User: The target is a toxin from Cnuibacter physcomitrellae.

Target sequence: MGRTYWVQSAAKHGVAREDVMHVVDRPELVIRDFDPPRPPSTGRVDLYVGHTADGTLLEVLLDVDAVAERVTVFHAMPLRRSIAERAIRMARERQ

Starting antibody Fv: VH: EVQLVESGAEVVKPGASVKMSCKASGYTFTSYYMHWIKQTPGQGLEWIGAINPGDGGTSYTQKFKVKATLTSDKSSSTAYMQLSSLTSEDSAVYFCARNMYGFRSILEYWGQGTSVTVSS VL: DIVMTQSPASLTVSLGQRATISCRASKSRNPDYEPYVHWYQQRPGQPPKLLIYLDSILQSGVPARFNGSGSGTDFTLNIHPVEEEDAATYYCQHFYGYTITFGSGTKLEIK

Folding the sequences together gives this model.
Amino acid sequence: MGRTYWVQSAAKHGVAREDVMHVVDRPELVIRDFDPPRPPSTGRVDLYVGHTADGTLLEVLLDVDAVAERVTVFHAMPLRRSIAERAIRMARERQ
Amino acid sequence: EVQLVESGAEVVKPGASVKMSCKASGYTFTSYYMHWIKQTPGQGLEWIGAINPGDGGTSYTQKFKVKATLTSDKSSSTAYMQLSSLTSEDSAVYFCARNMYGFRSILEYWGQGTSVTVSS
Amino acid sequence: DIVMTQSPASLTVSLGQRATISCRASKSRNPDYEPYVHWYQQRPGQPPKLLIYLDSILQSGVPARFNGSGSGTDFTLNIHPVEEEDAATYYCQHFYGYTITFGSGTKLEIK
């Protein structure tokens, strides 16, 4: 994975970058192509779910640009139940 | 289908060690944590620890750090727990359990339990 | 660390009525932390079985008469209408600091 970039929306819910990186480095669930690309970006949107070092369960959305070797974090917050349900459904369908 | 089959009941003397097994099938063994849980007859559930067979990493509740050793064998898809220096307080049923995909702490599948009896 | 207080220790409920089981998590050191609770059913002589996860999501195959709810530190499992097969011990479960903690259990009897 190349350099990690951060946009302002990644901080909207008050989750520290250190906590987000802990989840990104040690994910418990990764769903590729979780959402469609976010214009003007054409990058793949992936969901990462995992716990921070102190045990908070987070959802993190990444814009993945494989050509540029660039990953951008644009969303991070405590895991919402609706996101968990959708992620579980997607993972089961792809099995 | 996912199955966890534990080794048979053990009757052992105080001071001995016991090693029990949990044979997994129906899924990719290295992609999930294996948890171990103690249940004393008529009492609640007590989490001992977990192992990640993918990298061999383990974690334990503080109470069990000396008592229990978790290992696994990728080639046989089998997780093991060894209990050392047994006392009557170690008499219990021991379960293995596998997490739900994507959620290491949600225990979706359970073995049938291994009964350990420590007696003179 | 997190303590899971479960009540009542036992209850007896008439067939077809409502059973209510409570679980309370102690406070977290992280003020933004909101714990999720999972529920397990254990019938006599059987291993525990996952019933509800992330407070309120039913595991596949669990009938809709089971309902999980709660927020903050207070969580509830409701069973309505209660059936004979529901006679079991129920455990809540929490995960914090990479440690799993179970509640003390609630034994449900059907009269």

Expert: Every structure and binding outcome here comes from computation rather than experiment.

User: The first mutant combines H:M100F and H:Y101I in CDR-H3 (numbering is sequential within each chain; H: and L: mark the heavy and light chains, and target residues have no prefix). H:Met100 grazes Ile88 and Arg92, while H:Tyr101 rests on Leu29 and Ala91. Where does it stand against the start?

Expert: Ahead in predicted binding, so it becomes the working design. H:Phe100 packs against Ile88 and Arg92, and H:Ile101 meets Gln95. L:Tyr36 gains a hydrogen bond to the Arg81 backbone, while L:Ser56 loses its bond to Arg81 and H:Phe103 leaves Leu29. The rigid ring probably covers the target helix better than methionine, though either change could account for the gain.

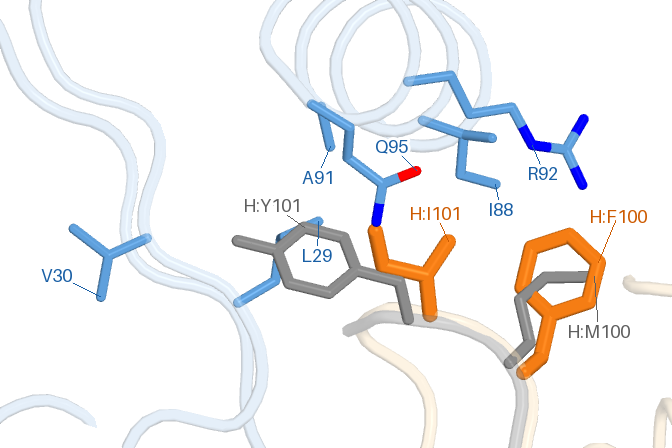
H:M100F and H:Y101I near Leu29, Ile88, Ala91, Arg92 and Gln95, with old side chains gray, new ones orange and target residues blue. These views use one predicted model apiece and draw its polar contacts as dashes; the discussion ignores those that don't recur across predictions.

User: H:Gly102 in CDR-H3 brushes Glu28 and Leu29. L:Tyr98 in CDR-L3 lies against His51, Thr52 and Ala53, hydrogen-bonding to the backbone at His51 and Thr52. Does H:G102V with L:Y98S bind less or more avidly?

Expert: Far less avidly, by prediction. The mutant cannot be placed reliably on the target, so its contacts are unknown. Serine lacks tyrosine's surface and reach, and valine may strain the loop; either could be responsible.

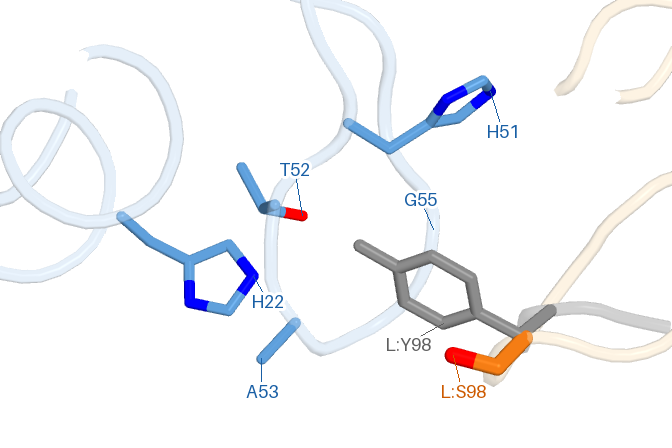
L:Y98S beside His51, Thr52, Ala53 and Gly55.

User: L:Tyr36 in CDR-L1 contacts Leu57 and Arg81 and hydrogen-bonds to the backbone of Leu79 and Arg81. Summarise the consequence of L:Y36E.

Expert: Enhanced predicted binding, and the change is kept. L:Glu36 hydrogen-bonds to His51. Its neighbours adjust: L:Asn30 and L:Tyr33 settle against Asp54, and L:Glu34 gains a backbone hydrogen bond with Thr56. Some contacts lapse, including H:Phe100 on Arg92 and L:Tyr33 on Thr56. A carboxylate is a good partner for histidine, which may outweigh losing the ring.

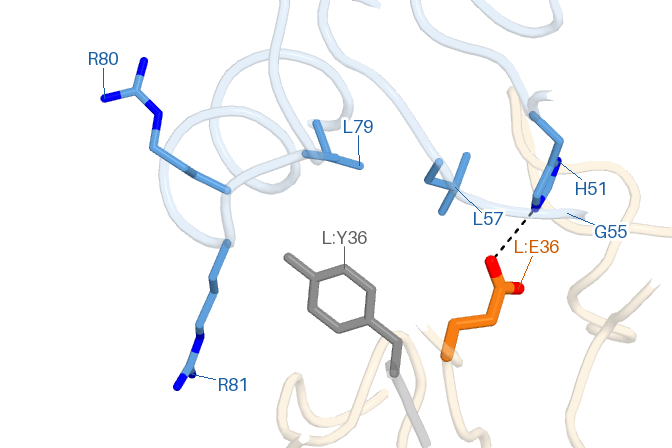
L:Y36E with His51, Leu57, Leu79 and Arg81.

User: H:Ile101 now sits against Ala91, Arg92 and Gln95. Would H:I101S help or hurt?

Expert: Hurt, and badly, in the prediction. H:Ser101 holds no lasting contact, and H:Tyr32 loses its hydrogen bond to Gln95. Serine is probably too small and polar to cover this end of the helix.

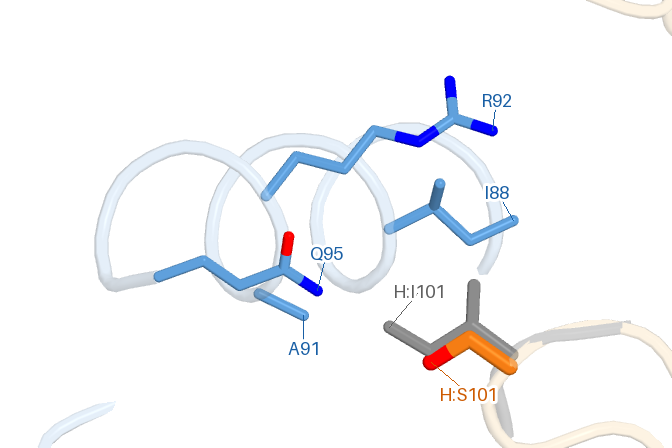
H:I101S near Ile88, Ala91, Arg92 and Gln95.

User: L:Asn30 in CDR-L1 touches Asp54 and hydrogen-bonds to it. Tag L:N30G as better, worse or a tie.

Expert: Worse, as modelled. L:Gly30 does not engage the target, and L:Tyr33 trades Asp54 and Gly55 for Thr56, among other shifts. Removing the amide costs a hydrogen bond, and glycine may also loosen the loop.

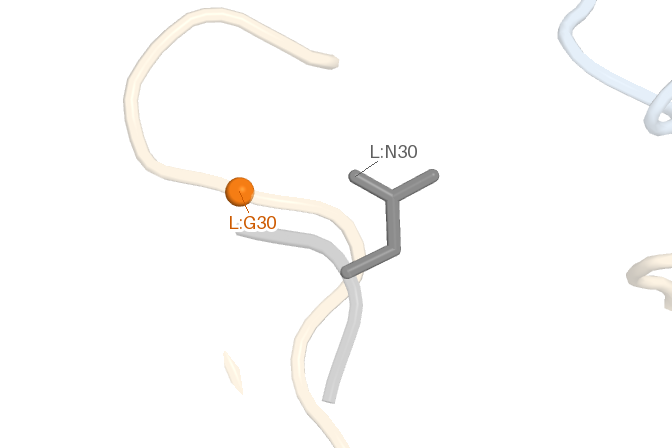
L:N30G, with the old binder laid onto the new pose and no target residue near enough to draw.

User: H:Ser105 in CDR-H3 only just reaches His51. After H:S105N, does binding go down?

Expert: No, it is predicted to go up, and the change joins the working design. H:Asn105 lightly touches Glu28 and His51, while L:Glu34 loses packing against Thr56. The longer polar side chain may suit these polar neighbours, but such faint contacts do not explain the gain.

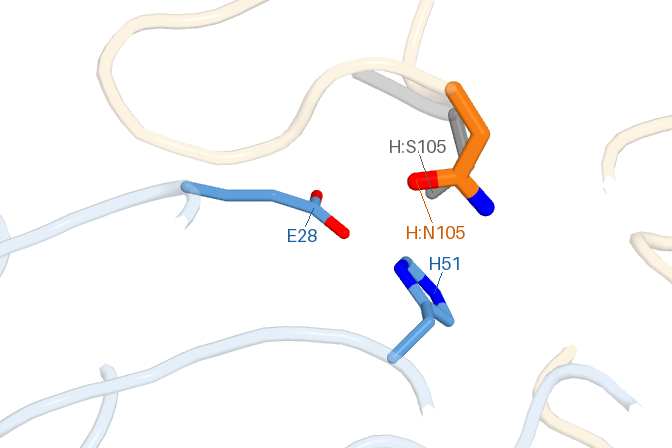
H:S105N with Glu28 and His51.

User: H:Phe103 in CDR-H3 nestles among Val49, Leu57, Leu79 and Ile88, and L:Ile57 in CDR-L2 leans on Arg81 and Glu85. Where does H:F103D with L:I57V stand against the working design?

Expert: Far behind in predicted binding, with no trustworthy pose to inspect. A charge in that hydrophobic patch is the likelier cause, although the effect of shortening L:Ile57 cannot be separated from it.

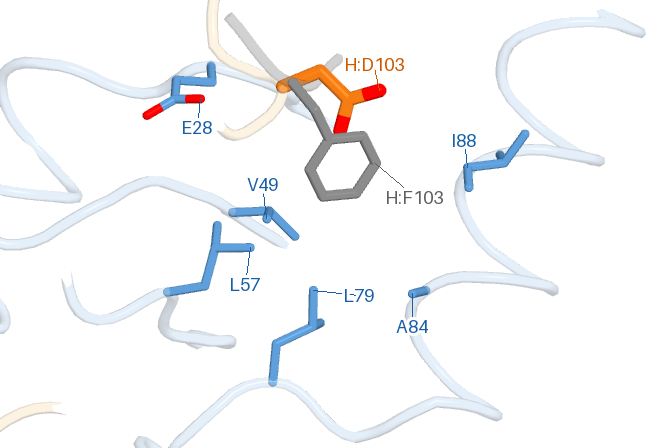
H:F103D laid onto the earlier design's pose, near Val49, Leu57, Leu79 and Ile88.

User: L:Glu34 in CDR-L1 touches Pro78 and has a backbone hydrogen bond with Thr56. L:Asp55 in CDR-L2 has no consistent partner on the target. Does L:E34L with L:D55G bind less or more avidly?

Expert: More avidly, by prediction, and both changes carry forward. L:Leu34 lies against Leu79 and Arg81, while L:Gly55 remains unengaged. H:Phe100 regains Arg92, L:Tyr33 reaches Pro78 and L:Glu36 packs against His51. In exchange, H:Ile101 leaves Arg92, H:Phe103 leaves Leu57 and L:Asn30 loses its bond to Asp54. Leucine plausibly suits Leu79 and the aliphatic stem of Arg81, but the glycine may contribute indirectly.

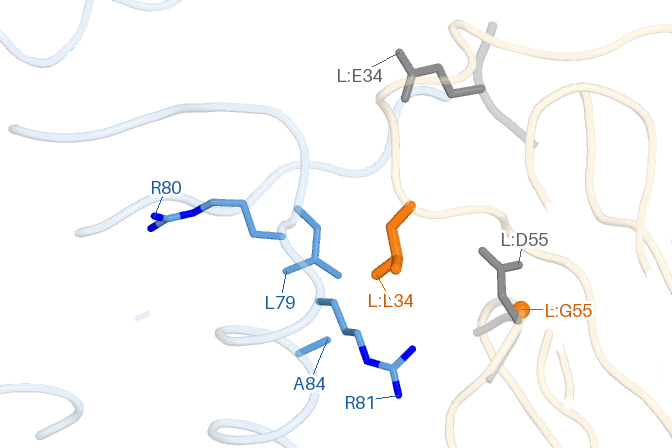
L:E34L and L:D55G near Leu79, Arg80, Arg81 and Ala84, with the old binder laid onto the new pose.

User: L:Ile57 still rests on Arg81 and Glu85. Summarise the consequence of L:I57M.

Expert: Essentially unaltered predicted binding, so isoleucine stays. L:Met57 touches the same residues, suggesting that either nonpolar side chain can cover their stems.

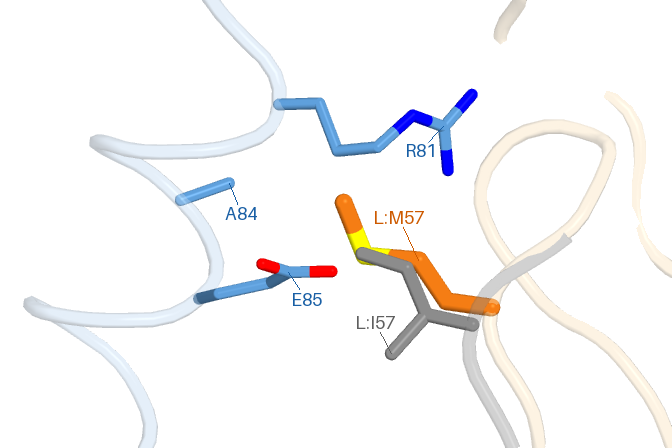
L:I57M beside Arg81, Ala84 and Glu85.

User: L:Asp32 in CDR-L1 makes no stable contact with the target. Would L:D32S help or hurt?

Expert: It is expected to hurt. L:Ser32 is likewise unengaged. Elsewhere, H:Phe103 regains Leu57, H:Arg104 forms a salt bridge with Glu28 and L:Tyr33 reaches Met77. These gains do not explain the decline; perhaps aspartate supports the loop's shape or charge balance.

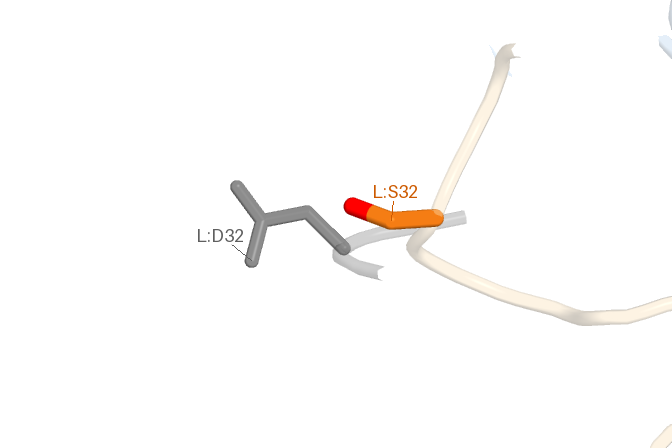
L:D32S, with no target residue close enough to show.

User: Now L:D32S comes with L:V37I, at another CDR-L1 position lacking a regular target contact. Better, worse or a tie?

Expert: Worse than the working design, as computed. L:Ser32 grazes Pro78, and L:Ile37 finds no partner. L:Asn30 bonds to Thr56 and L:Tyr33 meets Met77 and Arg80, yet added contacts again bring no benefit. Losing the aspartate is the likely common cause.

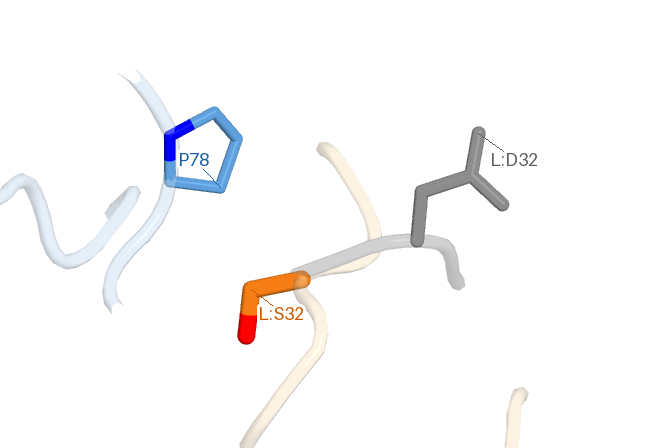
L:D32S near Pro78, with the old binder laid onto the new pose.

User: H:Gly102 still brushes Glu28 and Leu29, and L:Gln59 in CDR-L2 hydrogen-bonds to Arg92. After H:G102K with L:Q59W, does binding go down?

Expert: Yes, predicted binding goes down. H:Lys102 meets Glu28, and L:Trp59 lies against Arg92 without the hydrogen bond. H:Glu108 loses its salt bridge to Arg92, and H:Phe103 leaves Leu79. Tryptophan may disturb the polar partners of Arg92, or lysine may distort CDR-H3.

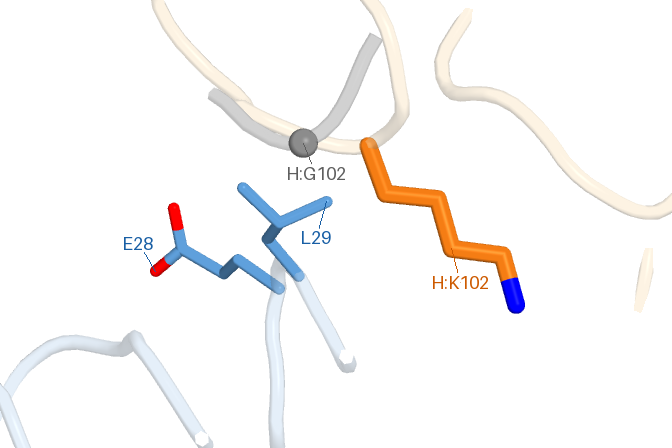
H:G102K beside Glu28 and Leu29.

User: H:Phe103 contacts Leu79 and Ile88, and L:Arg29 in CDR-L1 hydrogen-bonds to the Gly55 backbone. Where does H:F103Y with L:R29G stand?

Expert: Behind the working design, by prediction. H:Tyr103 keeps Leu79 and Ile88 and adds Leu57, but L:Gly29 lets go of the target. The cost could come from the lost hydrogen bond, from a hydroxyl in nonpolar surroundings, or both.

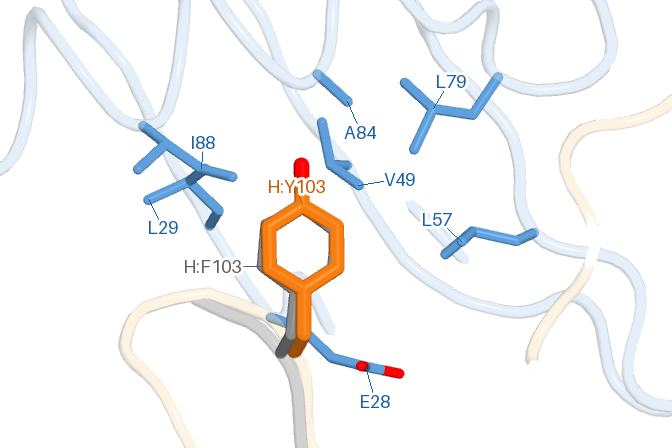
H:F103Y among Val49, Leu57, Leu79 and Ile88.

User: In the working design, L:Ser56 in CDR-L2 once more hydrogen-bonds to Arg81. Does L:S56Y bind less or more avidly?

Expert: About equally avidly, as modelled, so serine stays. L:Tyr56 lies against Arg81, and H:Phe103 picks up Leu57. The new packing seems to offset the missing hydrogen bond.

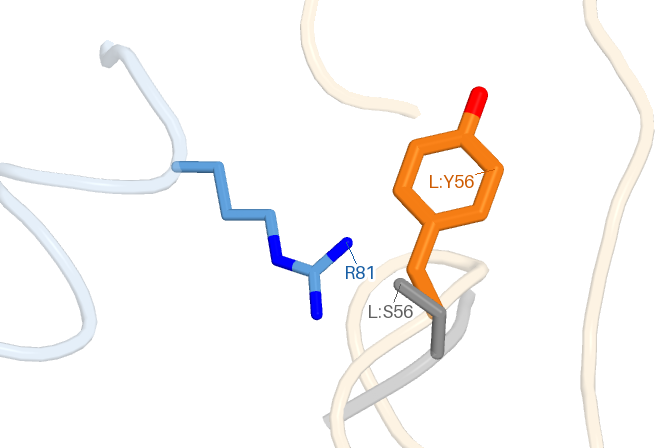
L:S56Y next to Arg81.

User: H:Glu108 in CDR-H3 forms a salt bridge with Arg92, and L:Tyr33 in CDR-L1 rests on Thr56 and Pro78. Summarise the consequence of H:E108M with L:Y33F.

Expert: Predicted binding is about unaltered, and neither change is kept. H:Met108 disengages, while L:Phe33 preserves the ring's contacts. The salt bridge and hydroxyl may both add little, although opposing effects could be cancelling.

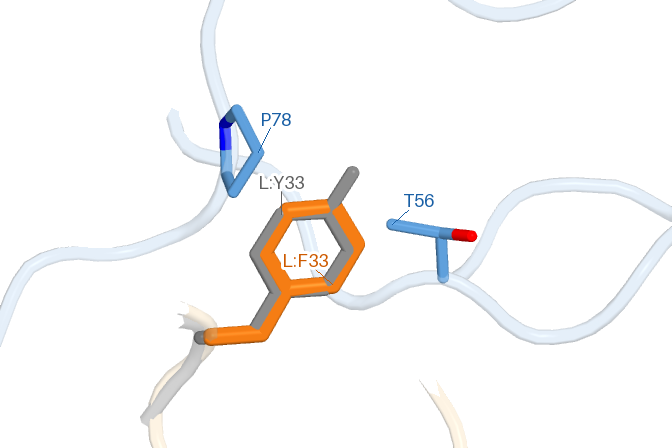
L:Y33F with Thr56 and Pro78.

User: Would H:G102N with L:S56T help or hurt? The glycine skims Glu28 and Leu29, and the serine bonds to Arg81.

Expert: Hurt, according to the prediction. H:Asn102 presses on Leu29, L:Thr56 touches Arg81 without the hydrogen bond, and H:Ile101 regains Arg92. Since L:S56Y gives up that bond harmlessly, suspicion falls on replacing glycine, though threonine is not cleared.

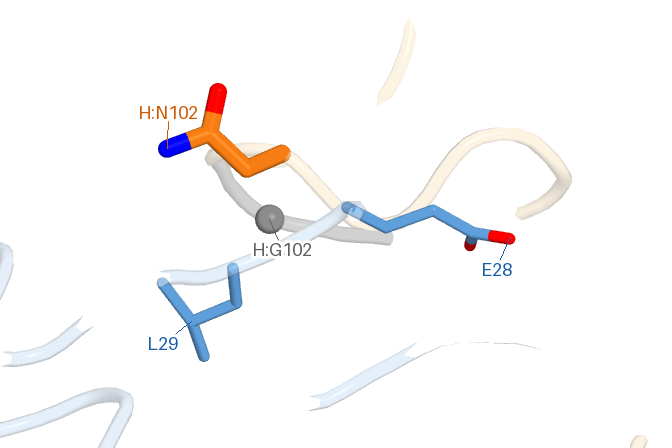
H:G102N near Glu28 and Leu29.

User: H:G102D alone replaces that same glycine beside Glu28 and Leu29. Better, worse or a tie?

Expert: Worse in predicted binding. H:Asp102 sits against Glu28, and H:Ile101 trades Ala91 for Arg92. Like charges may repel, but mutants carrying valine, lysine or asparagine here also decline, albeit alongside other changes. A need for glycine's small size or backbone freedom would fit them all.

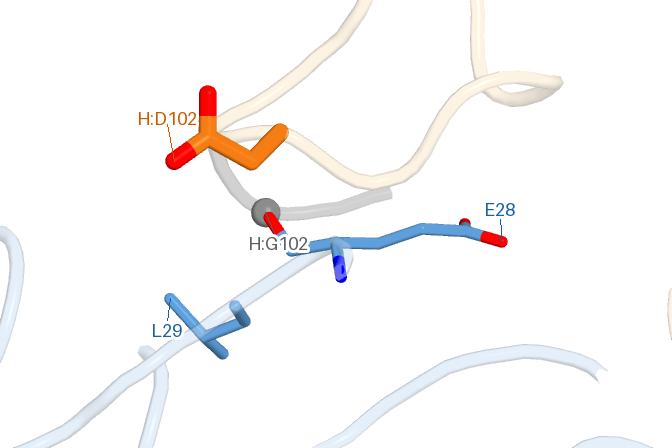
H:G102D with Glu28 and Leu29.

User: Which design is best overall?

Expert: The one carrying H:M100F, H:Y101I, H:S105N, L:E34L, L:Y36E and L:D55G. It is predicted to bind far better than the start, with a confidently modelled interface.

Final sequence: VH: EVQLVESGAEVVKPGASVKMSCKASGYTFTSYYMHWIKQTPGQGLEWIGAINPGDGGTSYTQKFKVKATLTSDKSSSTAYMQLSSLTSEDSAVYFCARNFIGFRNILEYWGQGTSVTVSS VL: DIVMTQSPASLTVSLGQRATISCRASKSRNPDYLPEVHWYQQRPGQPPKLLIYLGSILQSGVPARFNGSGSGTDFTLNIHPVEEEDAATYYCQHFYGYTITFGSGTKLEIK

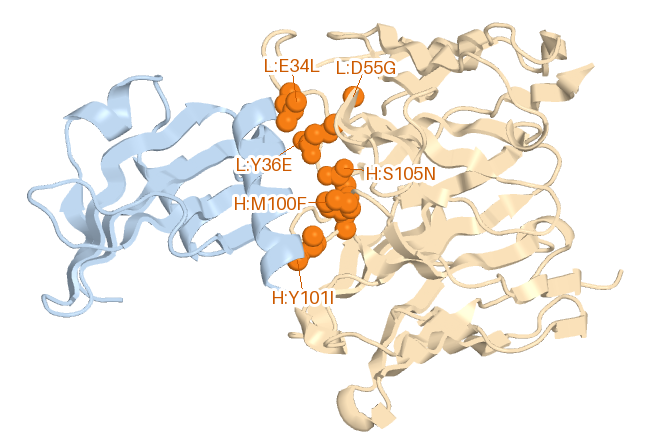
The whole final complex, with the target pale blue, the binder pale orange and side chains that differ from the start as orange spheres.

User: What does this target want from a binder?

Expert: The predictions favor substantial nonpolar side chains along the target's Arg81 to Arg92 helix and its flanks: H:Phe100 on Ile88 and Arg92, H:Ile101 on Ala91 and Gln95, H:Phe103 on Leu79 and Ile88, and L:Leu34 on Leu79 and Arg81. Around His51, they favor a hydrogen-bonding carboxylate at L:Glu36 and an amide at H:Asn105, alongside the rings of L:Phe95 and L:Tyr98. The best design also has hydrogen bonds from L:Arg29 to the Gly55 backbone, L:Gln59 to Arg92 and H:Tyr32 to Gln95, whose individual worth is untested.

There is latitude for L:S56Y, for L:I57M, and for H:E108M with L:Y33F. The predictions disfavor replacing H:Gly102, shrinking H:Ile101 to serine, or trimming L:Asn30 or L:Asp32, even though the latter has no lasting target contact. On the evidence of paired changes only, they also argue against adding polarity or charge at H:Phe103 and against removing the ring of L:Tyr98.